The target was 7,8-dihydroneopterin aldolase from Bacteria candidate phyla.

Target sequence: MADKLLLEDVRFYGQHGLTKAEQTVGAWFSVDAELALDLGPAALSDDLGAAVDYGAVARRIVEIGTGQRVNLIERLAGLMADALLREFPAQEVRVRVRKLTPPLHGLVGTPAVELVRRRR

Starting nanobody, numbered sequentially along the chain: QVQLQESGGGLVQAGGSLRLSCAASGTTYKIFAMGWYRQAPGKERELVAGITRDGYTNYADSVKGRFTISRDNAKNTVYLQMNSLKPEDTAVYYCAVGNSGALSSSEGYKYWGQGTQVTVSS

Computed backbone of the complex, before any changes:
Amino acid sequence: MADKLLLEDVRFYGQHGLTKAEQTVGAWFSVDAELALDLGPAALSDDLGAAVDYGAVARRIVEIGTGQRVNLIERLAGLMADALLREFPAQEVRVRVRKLTPPLHGLVGTPAVELVRRRR
Amino acid sequence: QVQLQESGGGLVQAGGSLRLSCAASGTTYKIFAMGWYRQAPGKERELVAGITRDGYTNYADSVKGRFTISRDNAKNTVYLQMNSLKPEDTAVYYCAVGNSGALSSSEGYKYWGQGTQVTVSS
Repeated sequence: MADKLLLEDVRFYGQHGLTKAEQTVGAWFSVDAELALDLGPAALSDDLGAAVDYGAVARRIVEIGTGQRVNLIERLAGLMADALLREFPAQEVRVRVRKLTPPLHGLVGTPAVELVRRRR
Repeated sequence: QVQLQESGGGLVQAGGSLRLSCAASGTTYKIFAMGWYRQAPGKERELVAGITRDGYTNYADSVKGRFTISRDNAKNTVYLQMNSLKPEDTAVYYCAVGNSGALSSSEGYKYWGQGTQVTVSS
């Protein structure tokens, strides 16, 4: 079983979506990420150099979520999962993106997608 | 814990070439990110190039097409081939390594070398 680094509820504001309201008003987004990593060296040694910086992971998620505008949360999750897999030493990345409180649908549940990417 | 040994700096005429090397030692875990930063007097340290263990690279715009980063994973060594050097490339060049994938951000590099001077004369 692979060890995991988990980030939960990484938030940013963005104007992603197909409707005019989503593109002009925007919404809050919440992202969970799981990075499958070997945590043994850090857990054994207490060595900061052996650990992946979860702050860097969070910043990268926010940079992707705020640095562009896309139509689909699937696209957003794909961009995040691909970047995290490429840029961190994870064997597998799981990303879940939630759109919180869409501007025209505040009483409609929270749409979300979850994508998984694996290193070959 | 991790020791970095840089080499290859020096004085060179504009238009010339230098190759920097940096060997990392002192750890049993695989180093994911390796890179080069530089700092000229009175300026902030800036990214030159970074490379991941899988070979993904990132370059500063000012060096694209002139500099090439590479690495030898078996030797934990990163290289910077610097061609078509200009006086503005004059700086102290620092080797850096870490396990973060944020190649363009200095926070992803946990261990830094002492620096090697590169001077490009006109």

All structures were generated by a model, and the effects on binding were predicted from them rather than measured.

## Variant 1: F32W

The CDR1 swap F32W ranked about level with the starting design, which served as the first reference. Phenylalanine had rested against target E87, F88 and P89. Tryptophan kept these contacts, reached target R119 and hydrogen-bonded to the E87 backbone, but the additions brought no clear advantage, so F32 stayed.

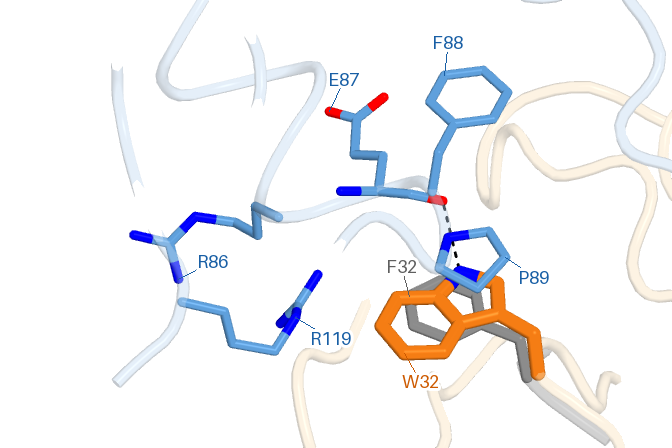
F32W, with the old side chain in gray, the new one in orange, and target R86, E87, F88, P89 and R119 in blue. These views use one predicted model apiece and draw its polar contacts as dashes; a bond that most other predictions lack is treated as absent in the text.

## Variant 2: D54Q

In CDR2, D54Q had a negative predicted effect. Aspartate had formed a salt bridge with target R119, which neutral glutamine cannot do. The variant could not be placed reliably on the target, so the lost charge pairing was only a likely explanation.

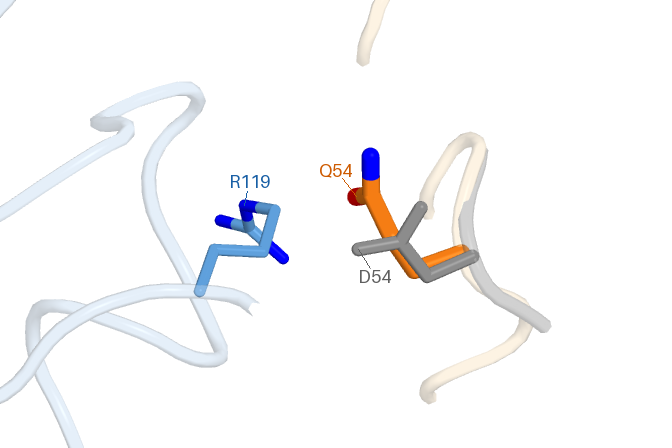
D54Q beside target R119.

## Variant 3: Y29F

Y29F, in CDR1, left the ranking essentially unchanged and was not kept. Removing the hydroxyl cost a hydrogen bond to the backbone of target G49, while the ring still lay against G49 and A50 and now touched P41. The hydroxyl therefore seemed dispensable.

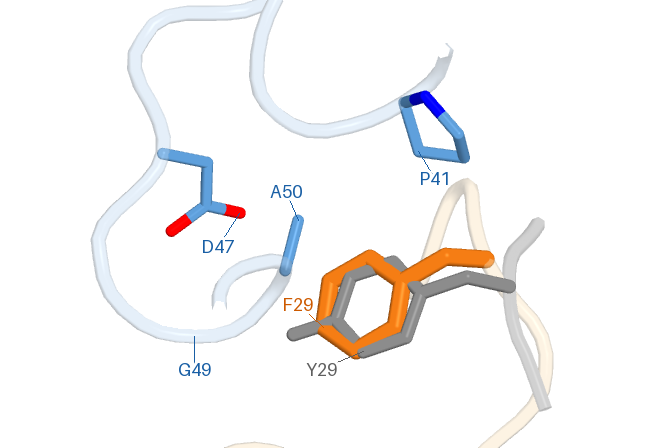
Y29F with target P41, D47, G49 and A50.

## Variant 4: F32I

With F32I in CDR1, the design ranked lower than the reference. No dependable pose emerged. Since tryptophan had been tolerated, the target surface at E87, F88 and P89 probably suited a broad aromatic ring better than a smaller, branched side chain.

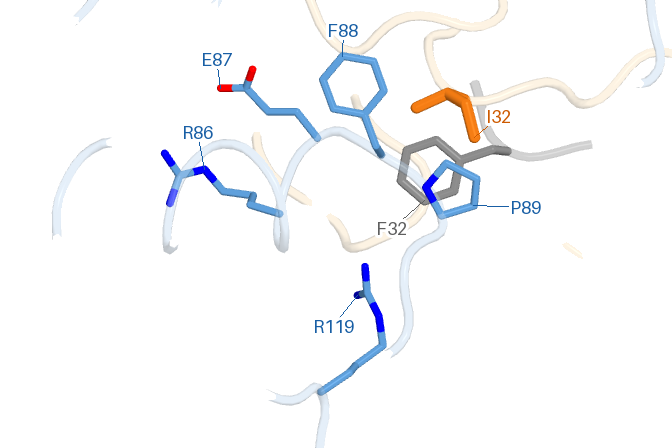
F32I near target R86, E87, F88, P89 and R119.

## Variant 5: S100W

The CDR3 swap S100W ranked higher and became the reference. Serine had only grazed target A56, E87 and F88, whereas tryptophan settled against A56 and F88, plausibly covering nonpolar surface that serine left exposed. Binder N99 also gained a hydrogen bond to the backbone of target A51, although binder Y29 and Y111 lost their hydrogen bonds to the target.

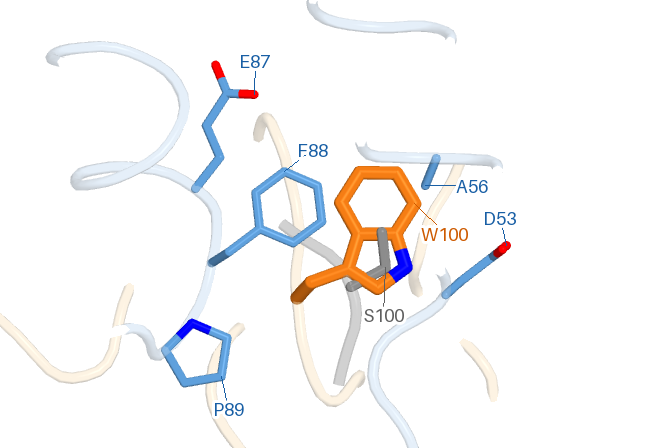
S100W with target D53, A56, E87, F88 and P89.

## Variant 6: T52L

The predicted effect of T52L, in CDR2, was negative. Leucine pressed against target R86, which threonine had scarcely reached, but binder D54 stopped packing against target R119. The extra bulk may have disturbed a more useful neighboring contact.

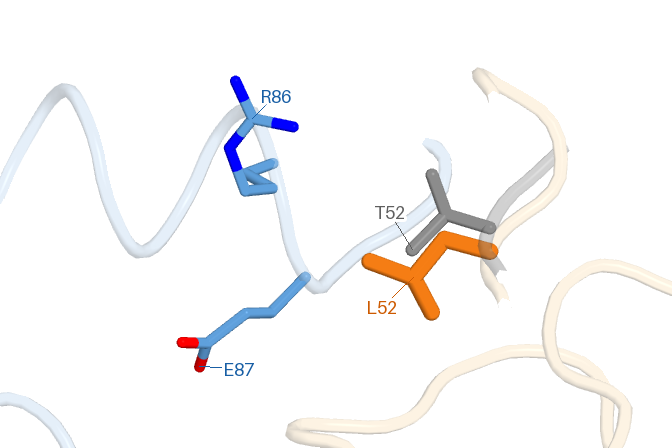
T52L beside target R86 and E87.

## Variant 7: D54Q

Repeated on the reference carrying W100, D54Q ranked far lower. The swap again removed the charge that paired CDR2 with target R119, and again the pose was uncertain. The improved CDR3 apparently could not compensate for that salt bridge.

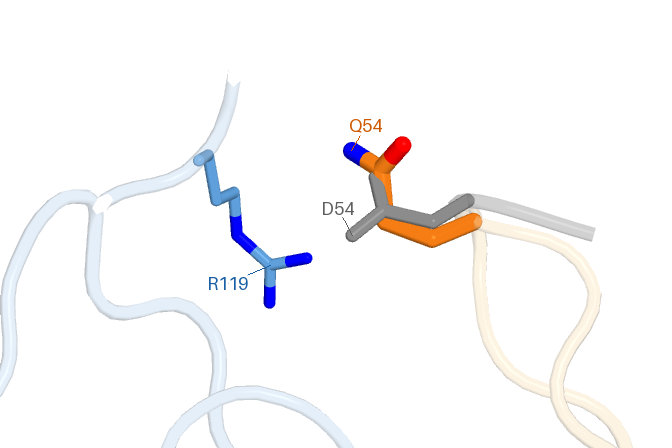
D54Q and target R119.

## Variant 8: Y29K

Placing lysine in CDR1 through Y29K lowered the ranking. Tyrosine had leaned on target G49, while lysine found no stable partner. Glycine leaves the backbone accessible to a flat ring, and a flexible, charged chain was probably a poor substitute.

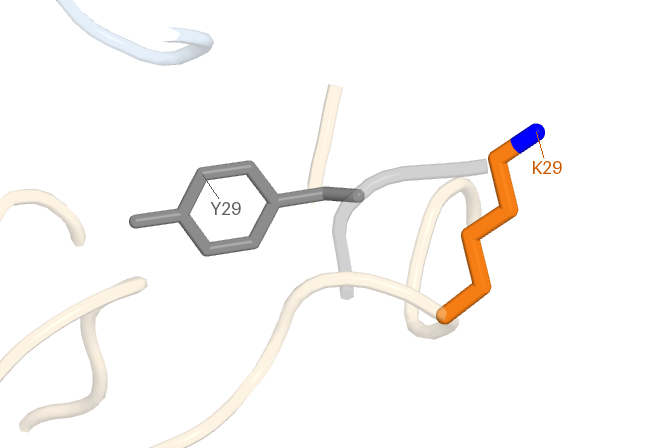
Y29K, with the old binder laid onto the new pose and no target residue close enough to draw.

## Variant 9: E107P

E107P, in CDR3, ranked below the reference. Glutamate had formed a salt bridge with target R59 while sitting near the like charge of target E63. Proline removed both interactions and made no lasting contact of its own. Losing the link to R59, or constraining the loop, may have outweighed any relief from repulsion.

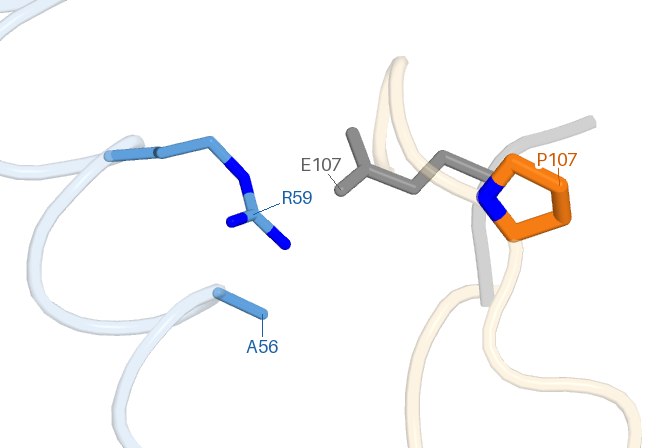
E107P with target A56 and R59.

## Variant 10: R53L

The CDR2 swap R53L was roughly neutral in the predictions and was not carried forward. Arginine had lain near the positive charge of target R119, whereas leucine had no consistent target contact. Either that repulsion mattered little, or shifts elsewhere, including the loss of packing between binder F32 and target R86, offset its removal.

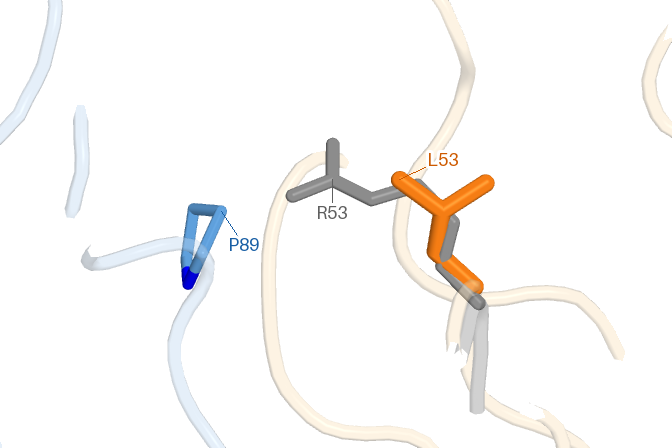
R53L near target P89.

## Variant 11: Y29S

For Y29S in CDR1, the predicted effect was negative. Like lysine, serine failed to maintain the contact with target G49. Of the replacements tried here, only phenylalanine had held its rank, suggesting that the ring was the useful part of tyrosine.

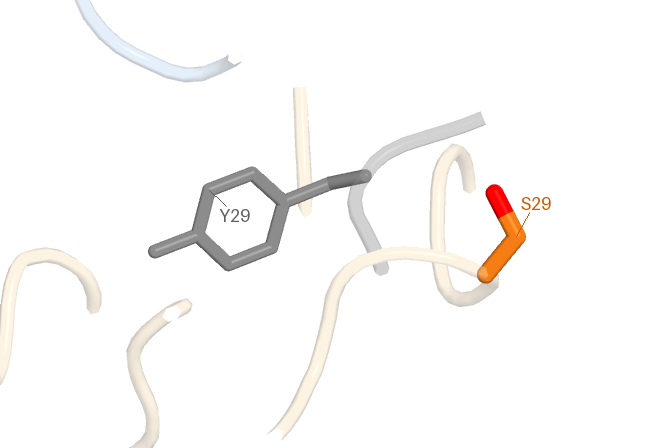
Y29S, with the old binder overlaid on the new pose and no target residue near enough to show.

## Variant 12: A102K

A102K, in CDR3, had a positive predicted effect and joined W100 in the reference. Alanine had touched only target E87. Lysine kept that contact, extended along target R60 and formed a salt bridge with target E63. Its reach and charge pairing appeared to outweigh the cost of approaching the positive R60.

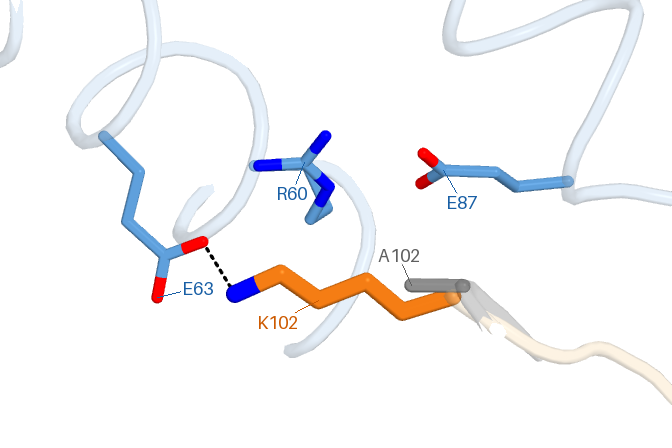
A102K among target R60, E63 and E87.

## Variant 13: T52L

On the reference carrying W100 and K102, the CDR2 swap T52L ranked far lower. Leucine again turned a marginal contact with target R86 into packing, and binder D54 again lost its packing against target R119. The recurrence supported the inference that bulk here unsettled the loop.

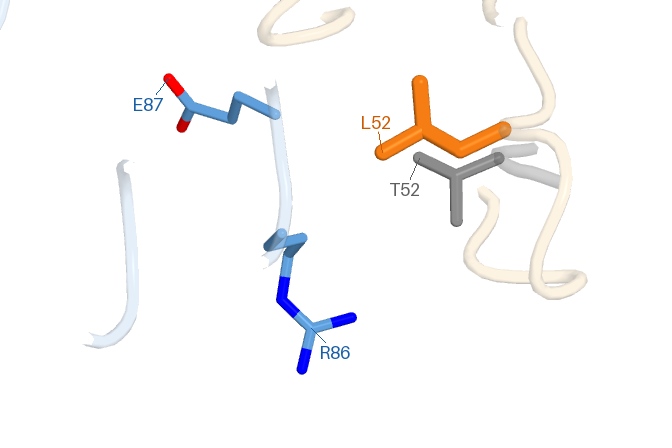
T52L with target R86 and E87.

## Variant 14: T28V

The design ranked lower with T28V in CDR1. Neither threonine nor valine held a contact with the target, so direct interactions did not explain the result. The loop may have shifted, since binder Y29 lost its contact with target G49, while binder K30 met G49 and formed a salt bridge with target D47.

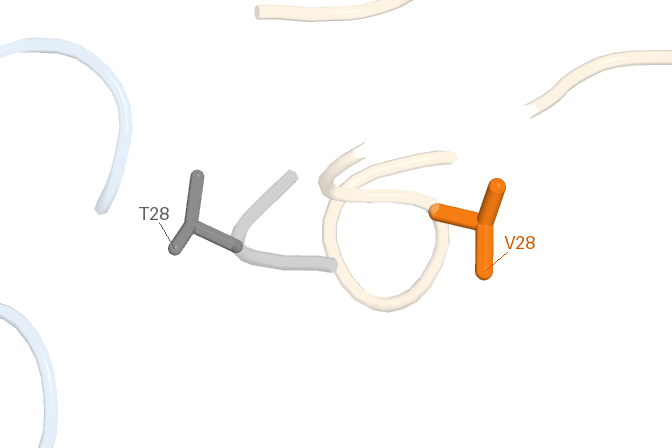
T28V, with the old binder superimposed on the new pose and no target residue within drawing range.

## Variant 15: K102V

A strongly negative predicted effect followed K102V in CDR3. Valine gave up the salt bridge to target E63 and the packing along R60, and only brushed E87. Both alanine and valine thus trailed lysine, consistent with a preference for length and a positive tip.

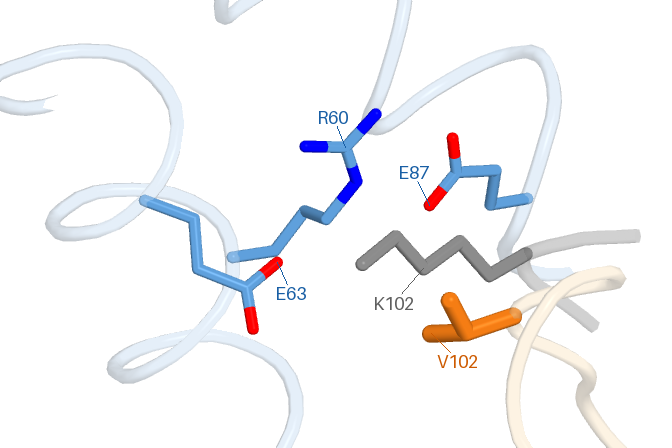
K102V near target R60, E63 and E87.

## Variant 16: W100S

Restoring the original CDR3 serine with W100S ranked far below the reference. Without the ring that had covered target A56 and F88, the binder had no reliable modelled placement. Tryptophan seemed to remain an anchor even with K102 present.

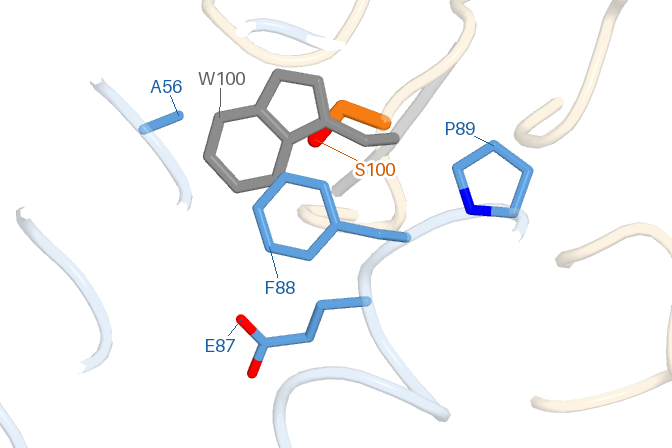
W100S with target A56, E87, F88 and P89.

## Variant 17: E107Q

E107Q, in CDR3, ranked higher and was kept. Glutamine replaced the salt bridge to target R59 with a hydrogen bond and also hydrogen-bonded to target E63, whose charge had opposed the glutamate. Binder W100 gained packing against target R60. An amide can both donate and accept hydrogen bonds, which probably let it serve these oppositely charged neighbors where proline had served neither.

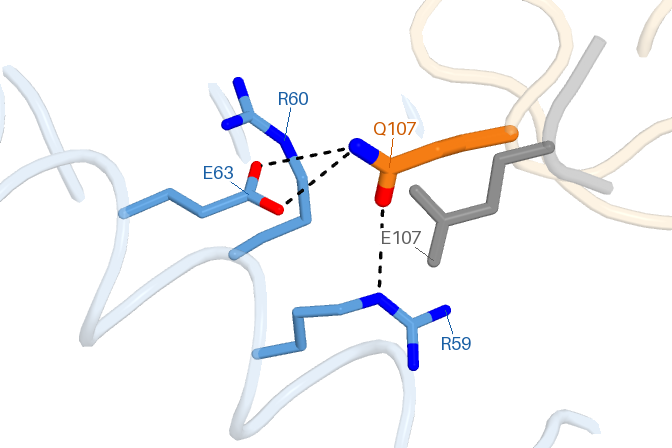
E107Q beside target R59, R60 and E63.

## The final design

The best design combined S100W, A102K and E107Q. It ranked far higher than the start, and its interface was predicted with confidence.

Final sequence: QVQLQESGGGLVQAGGSLRLSCAASGTTYKIFAMGWYRQAPGKERELVAGITRDGYTNYADSVKGRFTISRDNAKNTVYLQMNSLKPEDTAVYYCAVGNWGKLSSSQGYKYWGQGTQVTVSS

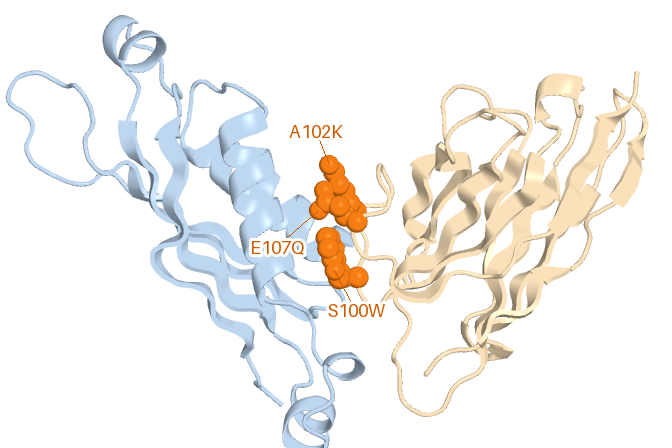
The whole final complex, with the target in pale blue, the binder in pale orange and the side chains that differ from the start as orange spheres.

For this target, the predictions favored a CDR3 with a large aromatic at 100 against target A56 and F88, a long positive side chain at 102 reaching target E63, and a neutral amide at 107 linking target R59 and E63. Binder N99 and G101 supported these through hydrogen bonds to the target backbone at A51 and E87.

Outside CDR3, they favored aromatic rings at 29, against target G49, and at 32, against target R86 through P89, together with aspartate at 54 for target R119. Binder Y56 also lay against target R86 but was never varied. The changes to avoid, by these predictions, were removing the rings at 29, 32 or 100, neutralizing D54, shortening K102, and introducing leucine at 52, proline at 107 or valine at 28.